Substitutions in a minibinder against a DUF2469 family protein from Actinomycetota

Target sequence: MSSDELENYEAASELTLFKEYRDVFSMFKFSVETDQRFYLCNNVDVQTKTTGSGQVYFEVSVEDAWIWDNHRPARFLRNAHLMTFKDVQVEELAHPATPEFGPLA

Starting binder, 83 residues: SFYDALRNELVGIRFILFVIRHGHPPDSPVAQLADEAKRVVRKMLRVLRGSREDSEEEVLRKIAGHLEEFARVDAQLIEALRQ

A model of the two together, with the target as the first chain:
Amino acid sequence: MSSDELENYEAASELTLFKEYRDVFSMFKFSVETDQRFYLCNNVDVQTKTTGSGQVYFEVSVEDAWIWDNHRPARFLRNAHLMTFKDVQVEELAHPATPEFGPLA
Amino acid sequence: SFYDALRNELVGIRFILFVIRHGHPPDSPVAQLADEAKRVVRKMLRVLRGSREDSEEEVLRKIAGHLEEFARVDAQLIEALRQ
């Protein structure tokens, strides 16, 4: 396999995933990022918690979500749950003017 | 609207930086620079949250310094990717 063919394969794979992001972006109300995960979702809950030793961590729950993970066969999720000791960044995206179908419609 | 479009583009840039960061070891220069660039994007998103009633010109003026900082970090990130 030539160096050009490998570069073209990698670029095509990355482009496909970025196109998926662009195609689905308008379906979701929030972006949620932790140190390990990136989600687009329609519902998010972040709870701040403390271990027995006093360390602060976050429990994050997302519903009706899309996950960036190029190793999954399916990136749409009904829900996902995770914990992190690092920051959680939630951004509310532009709200669509028209109704959308969600997983609960 | 201008505000909504800019916010969505900044989230898209943060997403791209997340992808770059996770394609490299956590302690690598690339990952560290991607994290620094994400912090600059976060500053711009914070300005937008506080600027909902500002004109386009006022918003752009408020983020101009952050855009310059982003450009500097982006140049360093590109150089690190070449290593």

The site on the DUF2469 protein combined an aromatic patch (Phe18, Tyr21, Phe25, Phe38, Trp66 and Trp68) with a polar strand surface bearing Ser31, Glu33, Gln89 and Glu91. The binder's first helix lay across both, and its second faced the polar part. All structures and outcomes here came from prediction, and none was measured in an experiment. Each mutant was compared with the parent sequence, meaning the best design up to that point.

Mutant 1 combined Arg7→Met and Arg14→Glu in the first helix. Arg7 had hydrogen-bonded to the backbone of target Glu92, while Arg14 bonded to target Ser31 and formed a salt bridge with Glu33. The calculation strongly disfavored the pair and gave no reliable pose. Repulsion between the new glutamate and target Glu33 may have contributed.

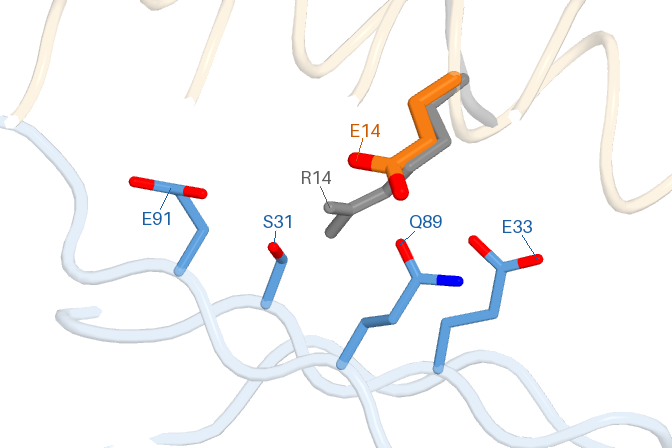
Arg14→Glu overlaid on the parent pose near target Ser31 and Glu33, with the old side chain gray, the new one orange and target residues blue. Here and below, any dashes link polar atoms that lie close in one sampled model; the description keeps to bonds found in a majority of the models.

Mutant 2 carried Arg14→Lys, Phe18→Arg and Arg42→Glu. Alongside Arg14, binder Phe18 had rested against target Glu33, Gln36, Arg37, Phe38 and Trp68; Arg42, in the second helix, bonded to target Gln89. These substitutions were expected to hurt greatly. New contacts were uncertain, but a charge in a partly aromatic pocket and an acid near target glutamates were both plausible costs.

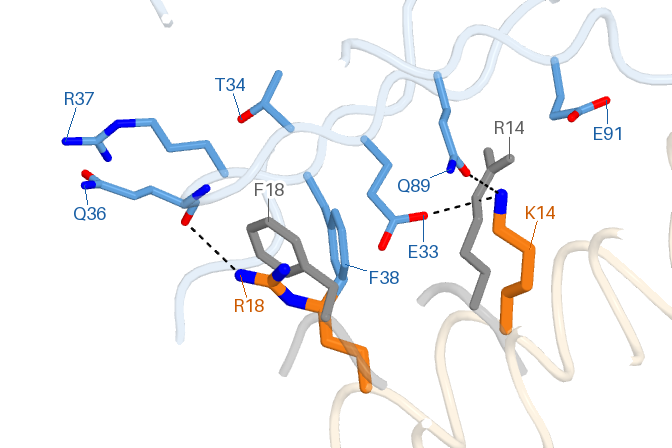
Phe18→Arg and Arg14→Lys near target Glu33, Arg37 and Phe38.

In mutant 3, Lys38→His and Arg49→Tyr replaced second-helix residues that formed salt bridges with target Glu33 and Glu91, respectively. It was heavily disfavored. The binder could not be placed with confidence, perhaps because it had lost positive charge facing this acidic surface.

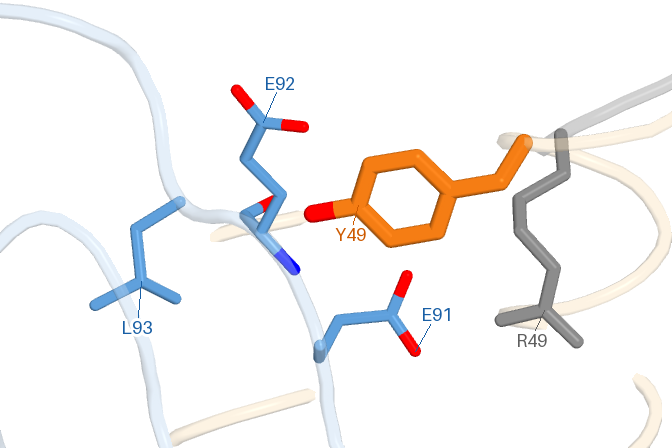
Arg49→Tyr overlaid on the parent pose near target Glu91.

Mutant 4 paired Arg14→Leu, at the Glu33 salt bridge, with Phe15→Asp. Binder Phe15 had nestled among target Phe18, Tyr21, Phe38, Trp66 and Trp68. The calculation disfavored this by a wide margin. No dependable complex emerged, and burying aspartate among those rings would probably be costly.

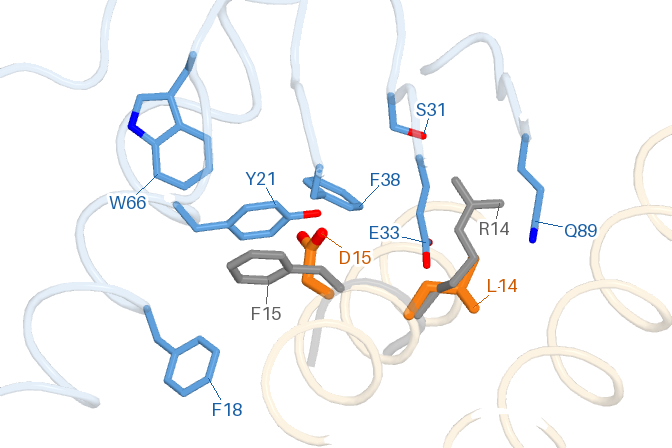
Phe15→Asp and Arg14→Leu overlaid on the parent pose near target Tyr21, Glu33 and Trp66.

Phe18→Asn and Lys38→Arg, in mutant 5, altered two binder residues touching target Glu33. Together they were expected to hurt severely, and the pose was uncertain. Since arginine preserved the charge, loss of the phenyl ring seemed the likelier cause.

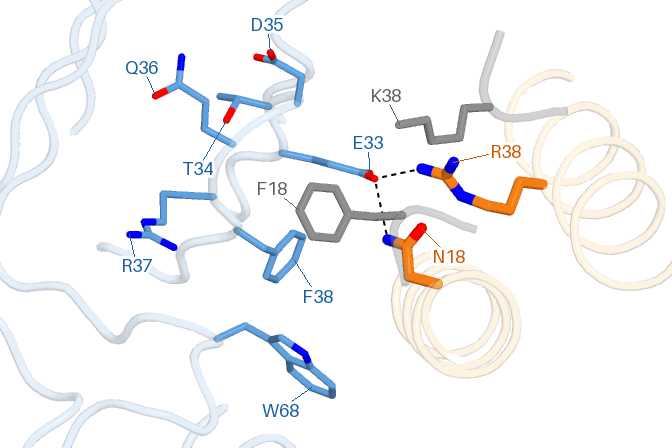
Phe18→Asn and Lys38→Arg near target Glu33, Phe38 and Trp68.

Mutant 6 introduced Asp4→Ile, Phe18→Tyr and Leu45→Phe, at positions contacting target Ala94, the pocket beside Phe38, and Glu91, respectively. It was strongly disfavored, with no trustworthy contacts to inspect. The added hydroxyl or the extra bulk at position 45 might have fitted poorly.

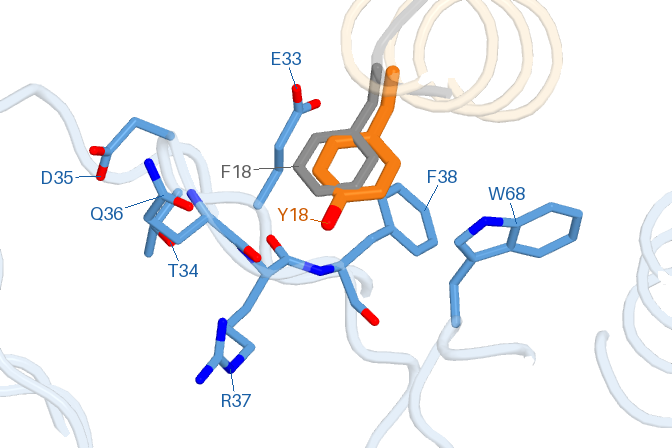
Phe18→Tyr near target Gln36, Phe38 and Trp68.

Mutant 7 joined Asn8→Ile to Val11→Lys. In the first helix, Asn8 had touched target Phe25, and Val11 lay against target Glu91 and Leu93. The pair was expected to hurt substantially. No clear pose resulted; despite the nearby glutamate, lysine may have been too long and polar for the space valine filled.

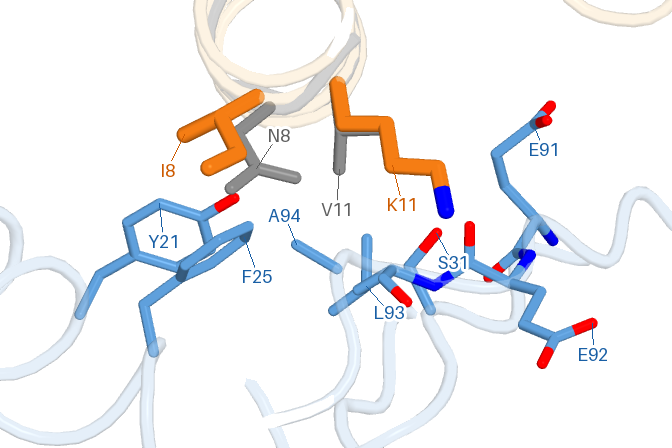
Val11→Lys and Asn8→Ile overlaid on the parent pose near target Phe25, Glu91 and Leu93.

In mutant 8, Val11→Tyr changed that same valine, and Val19→Phe changed one that met target Phe18 and Trp68. The calculation sharply disfavored them and left the arrangement unresolved. Either larger ring could have crowded the interface.

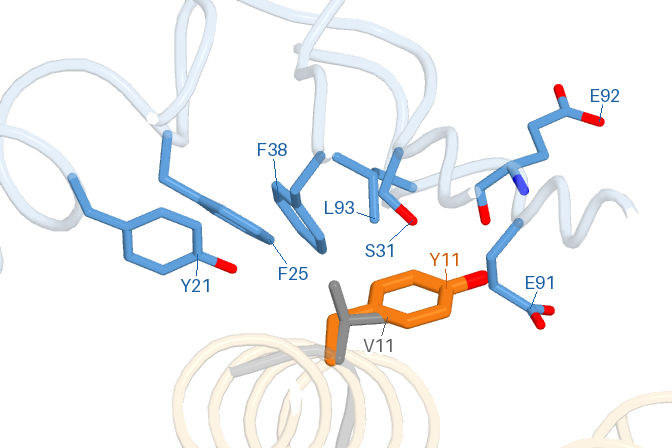
Val11→Tyr overlaid on the parent pose near target Phe25, Glu91 and Leu93.

Mutant 9 placed Asn8→Tyr beside target Phe25 and Phe15→Tyr in the aromatic cluster. It was heavily disfavored and lacked a convincing pose. A hydroxyl buried without a partner at position 15 was one possible reason, and crowding at position 8 another.

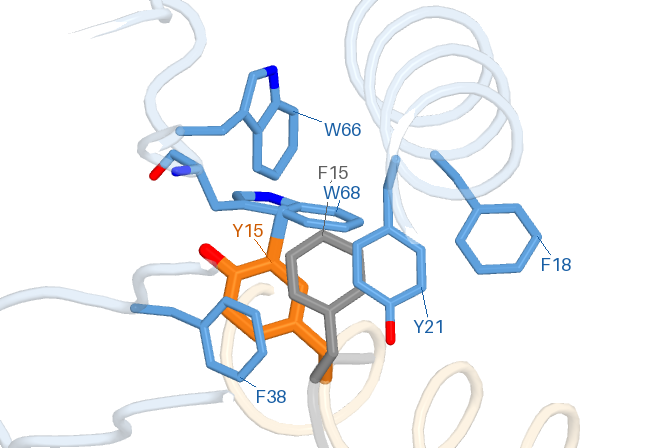
Phe15→Tyr among target Phe18, Tyr21, Phe38, Trp66 and Trp68.

Mutant 10 combined Phe15→Trp in that cluster with Arg42→Leu at the hydrogen bond to target Gln89. These were expected to hurt greatly. The binder's placement was unreliable, so an oversized ring could not be distinguished from a lost polar contact as the cause.

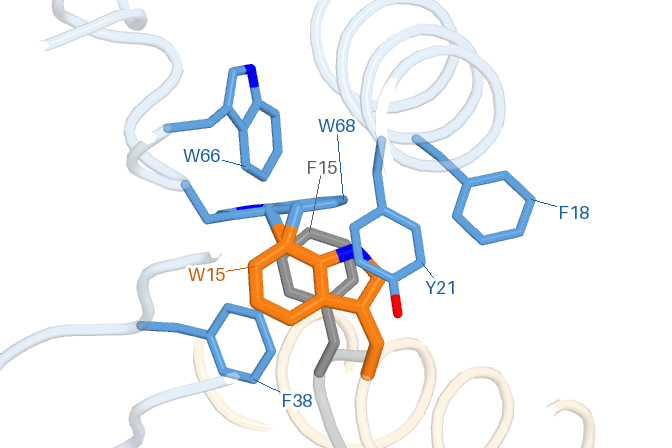
Phe15→Trp near target Tyr21, Trp66 and Trp68.

Mutant 11 carried Phe18→Gln, His22→Ser and Arg42→Leu. Binder Phe18 had filled its pocket, while His22 and Arg42 bonded to the target's Asp35 backbone and Gln89, respectively. The calculation strongly disfavored the set. No firm pose remained, plausibly because packing and hydrogen bonds were disturbed together.

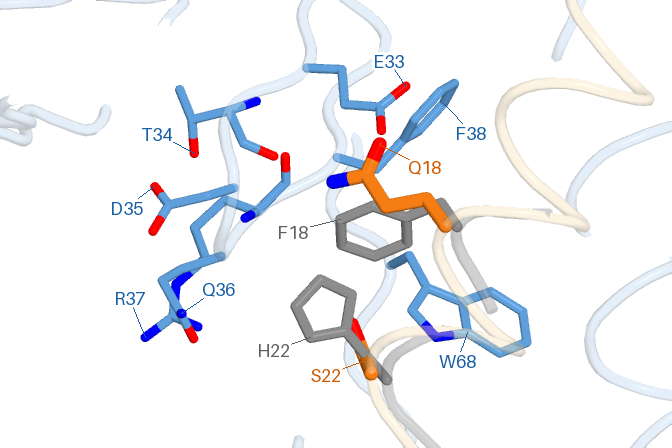
Phe18→Gln and His22→Ser overlaid on the parent pose near target Asp35, Gln36 and Trp68.

Asp4→Ile and Leu45→Tyr made up mutant 12, changing the contacts with target Ala94 and Glu91. It was disfavored by a large margin, and the uncertain model offered no explanation. Like mutant 6, it paired Ile4 with a ring at position 45, so that earlier outcome could not be assigned to Tyr18 alone.

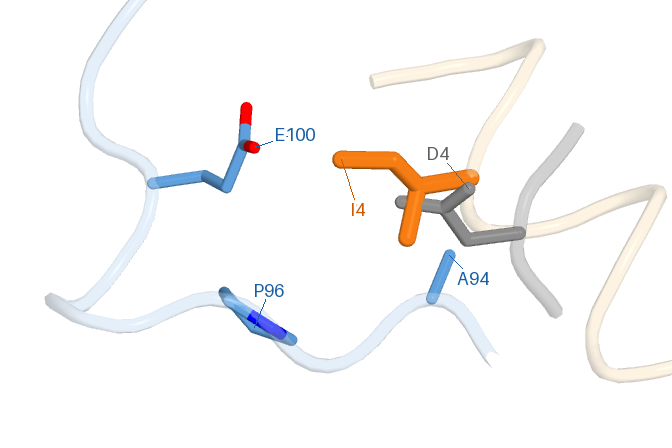
Asp4→Ile near target Ala94, Pro96 and Glu100.

Mutant 13 had Asp4→Phe, beside target Ala94, and Phe18→Leu, against target Phe38 and Trp68. The combination was expected to hurt severely. Contacts could not be assigned, but leucine may have underfilled the pocket, or position 4 may have tolerated bulk poorly.

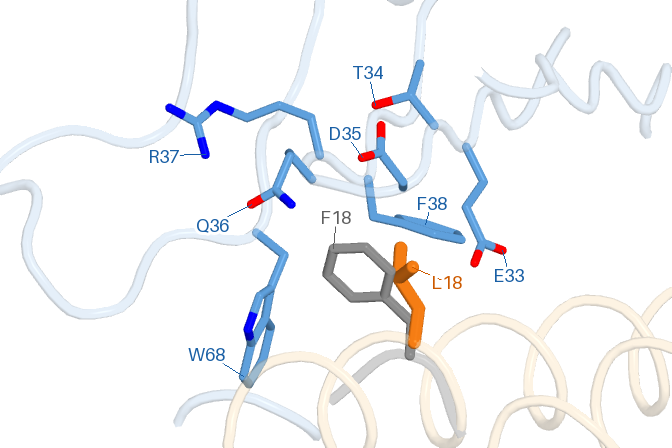
Phe18→Leu overlaid on the parent pose near target Phe38 and Trp68.

Mutant 14 combined Arg14→Lys and Ile16→His. Arg14 had engaged target Ser31 and Glu33, and Ile16 leaned on target Phe18. The calculation favored this mutant, which became the parent sequence. Lys14 kept the Glu33 salt bridge and bonded to Gln89 in place of Ser31, while His16 still met target Phe18. A polar ring may have suited the edge of the aromatic patch, though neither substitution was tested alone.

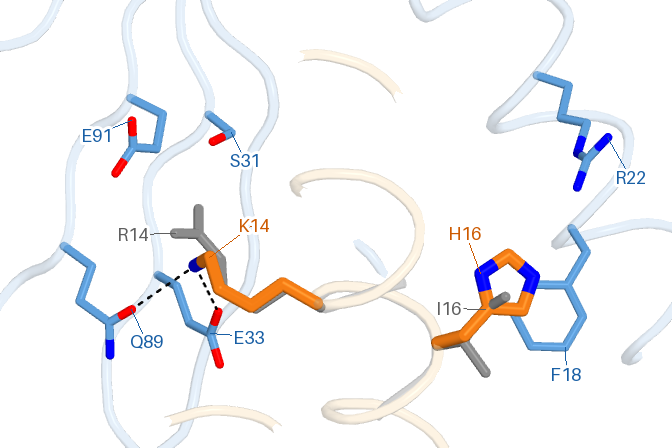
Arg14→Lys and Ile16→His near target Phe18, Glu33 and Gln89.

Mutant 15 introduced Lys14→Arg, Leu45→Gln and Val59→Ile. Lys14 had linked target Glu33 and Gln89, Leu45 lay on target Glu91, and Val59, in the third helix, had no persistent target contact. The set was expected to help, and all three were carried forward. Arg14 retained only the salt bridge, Gln45 stayed against Glu91, and Ile59 made no consistent contact. Glutamine may have suited its acidic neighbor better, but the contacts did not explain the gain.

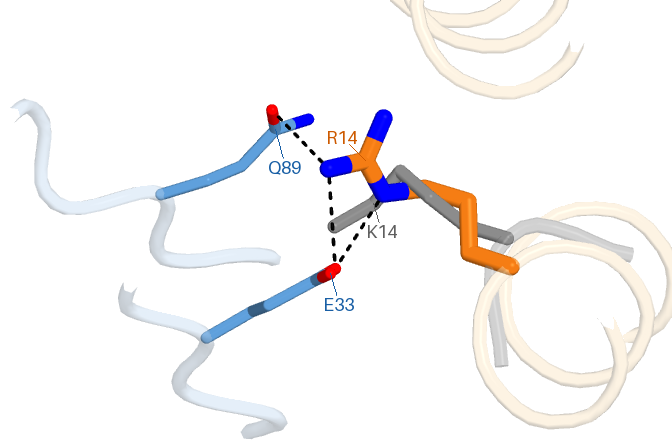
Lys14→Arg near target Glu33 and Gln89.

In mutant 16, Asp4→Gly removed the side chain touching target Ala94, and Arg14→Ser shortened the one paired with target Glu33. It was favored and replaced the parent sequence. Gly4 only grazed target Ala94 and Glu100, and Ser14 hydrogen-bonded to Glu33. Elsewhere, binder Ser1 gained a hydrogen bond to target Glu100, Tyr3 reached target Leu104, and Lys38 settled against Glu33. The smaller residues may have let their neighbors approach more closely, although their separate effects were unknown.

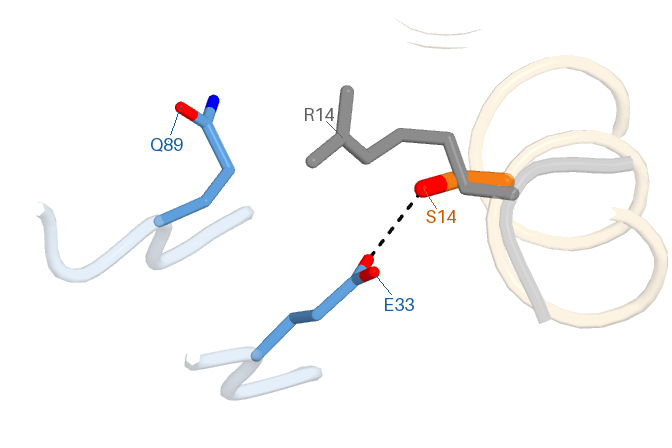
Arg14→Ser near target Glu33 and Gln89.

Mutant 17 carried Arg7→Leu and Asn8→Glu. In the parent sequence, Arg7 bonded to the target's Glu92 backbone and paired with Glu100; Asn8 touched target Phe25 and Ala94 and bonded to the latter's backbone. The calculation strongly disfavored the substitutions, and neither was kept. No credible pose was found, possibly because polar contacts were lost while negative charge was added near an acidic loop.

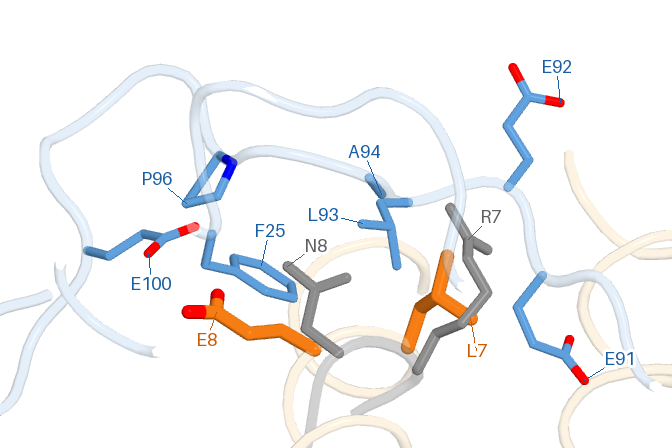
Asn8→Glu and Arg7→Leu near target Phe25, Glu92, Ala94 and Glu100.

The best design overall was mutant 16, which the calculation favored far above the start and modelled with a confident interface. It carried Asp4→Gly, Arg14→Ser, Ile16→His, Leu45→Gln and Val59→Ile, with Ile59 now resting against target Leu104.

Final sequence: SFYGALRNELVGISFHLFVIRHGHPPDSPVAQLADEAKRVVRKMQRVLRGSREDSEEEILRKIAGHLEEFARVDAQLIEALRQ

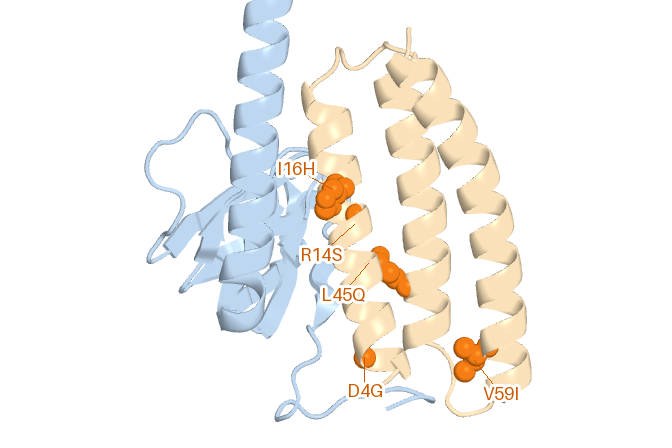
The final complex, with the target pale blue, the binder pale orange and side chains differing from the start as orange spheres.

Taken together, the predictions favored a binder with phenylalanines at positions 15 and 18 against the target's aromatic surface, flanked by compact valines at 11 and 19. Around this core they favored basic residues at 7, 38, 42 and 49 facing target Glu100, Glu33 and Glu91, with Asn8 and His22 bonding to the target backbone. Position 14 could reach Glu33 through arginine, lysine or serine, so it did not require a charge. The preferred design also had glycine at 4, histidine at 16 and glutamine at 45, with Tyr3 and Ile59 against target Leu104. The predictions argued against replacing either phenylalanine, even with another aromatic, enlarging the valines, putting bulky hydrophobic residues at 4 or rings at 45, and removing the basic rim or adding acids to it. Because every mutant combined substitutions, these preferences for individual positions remained inferences.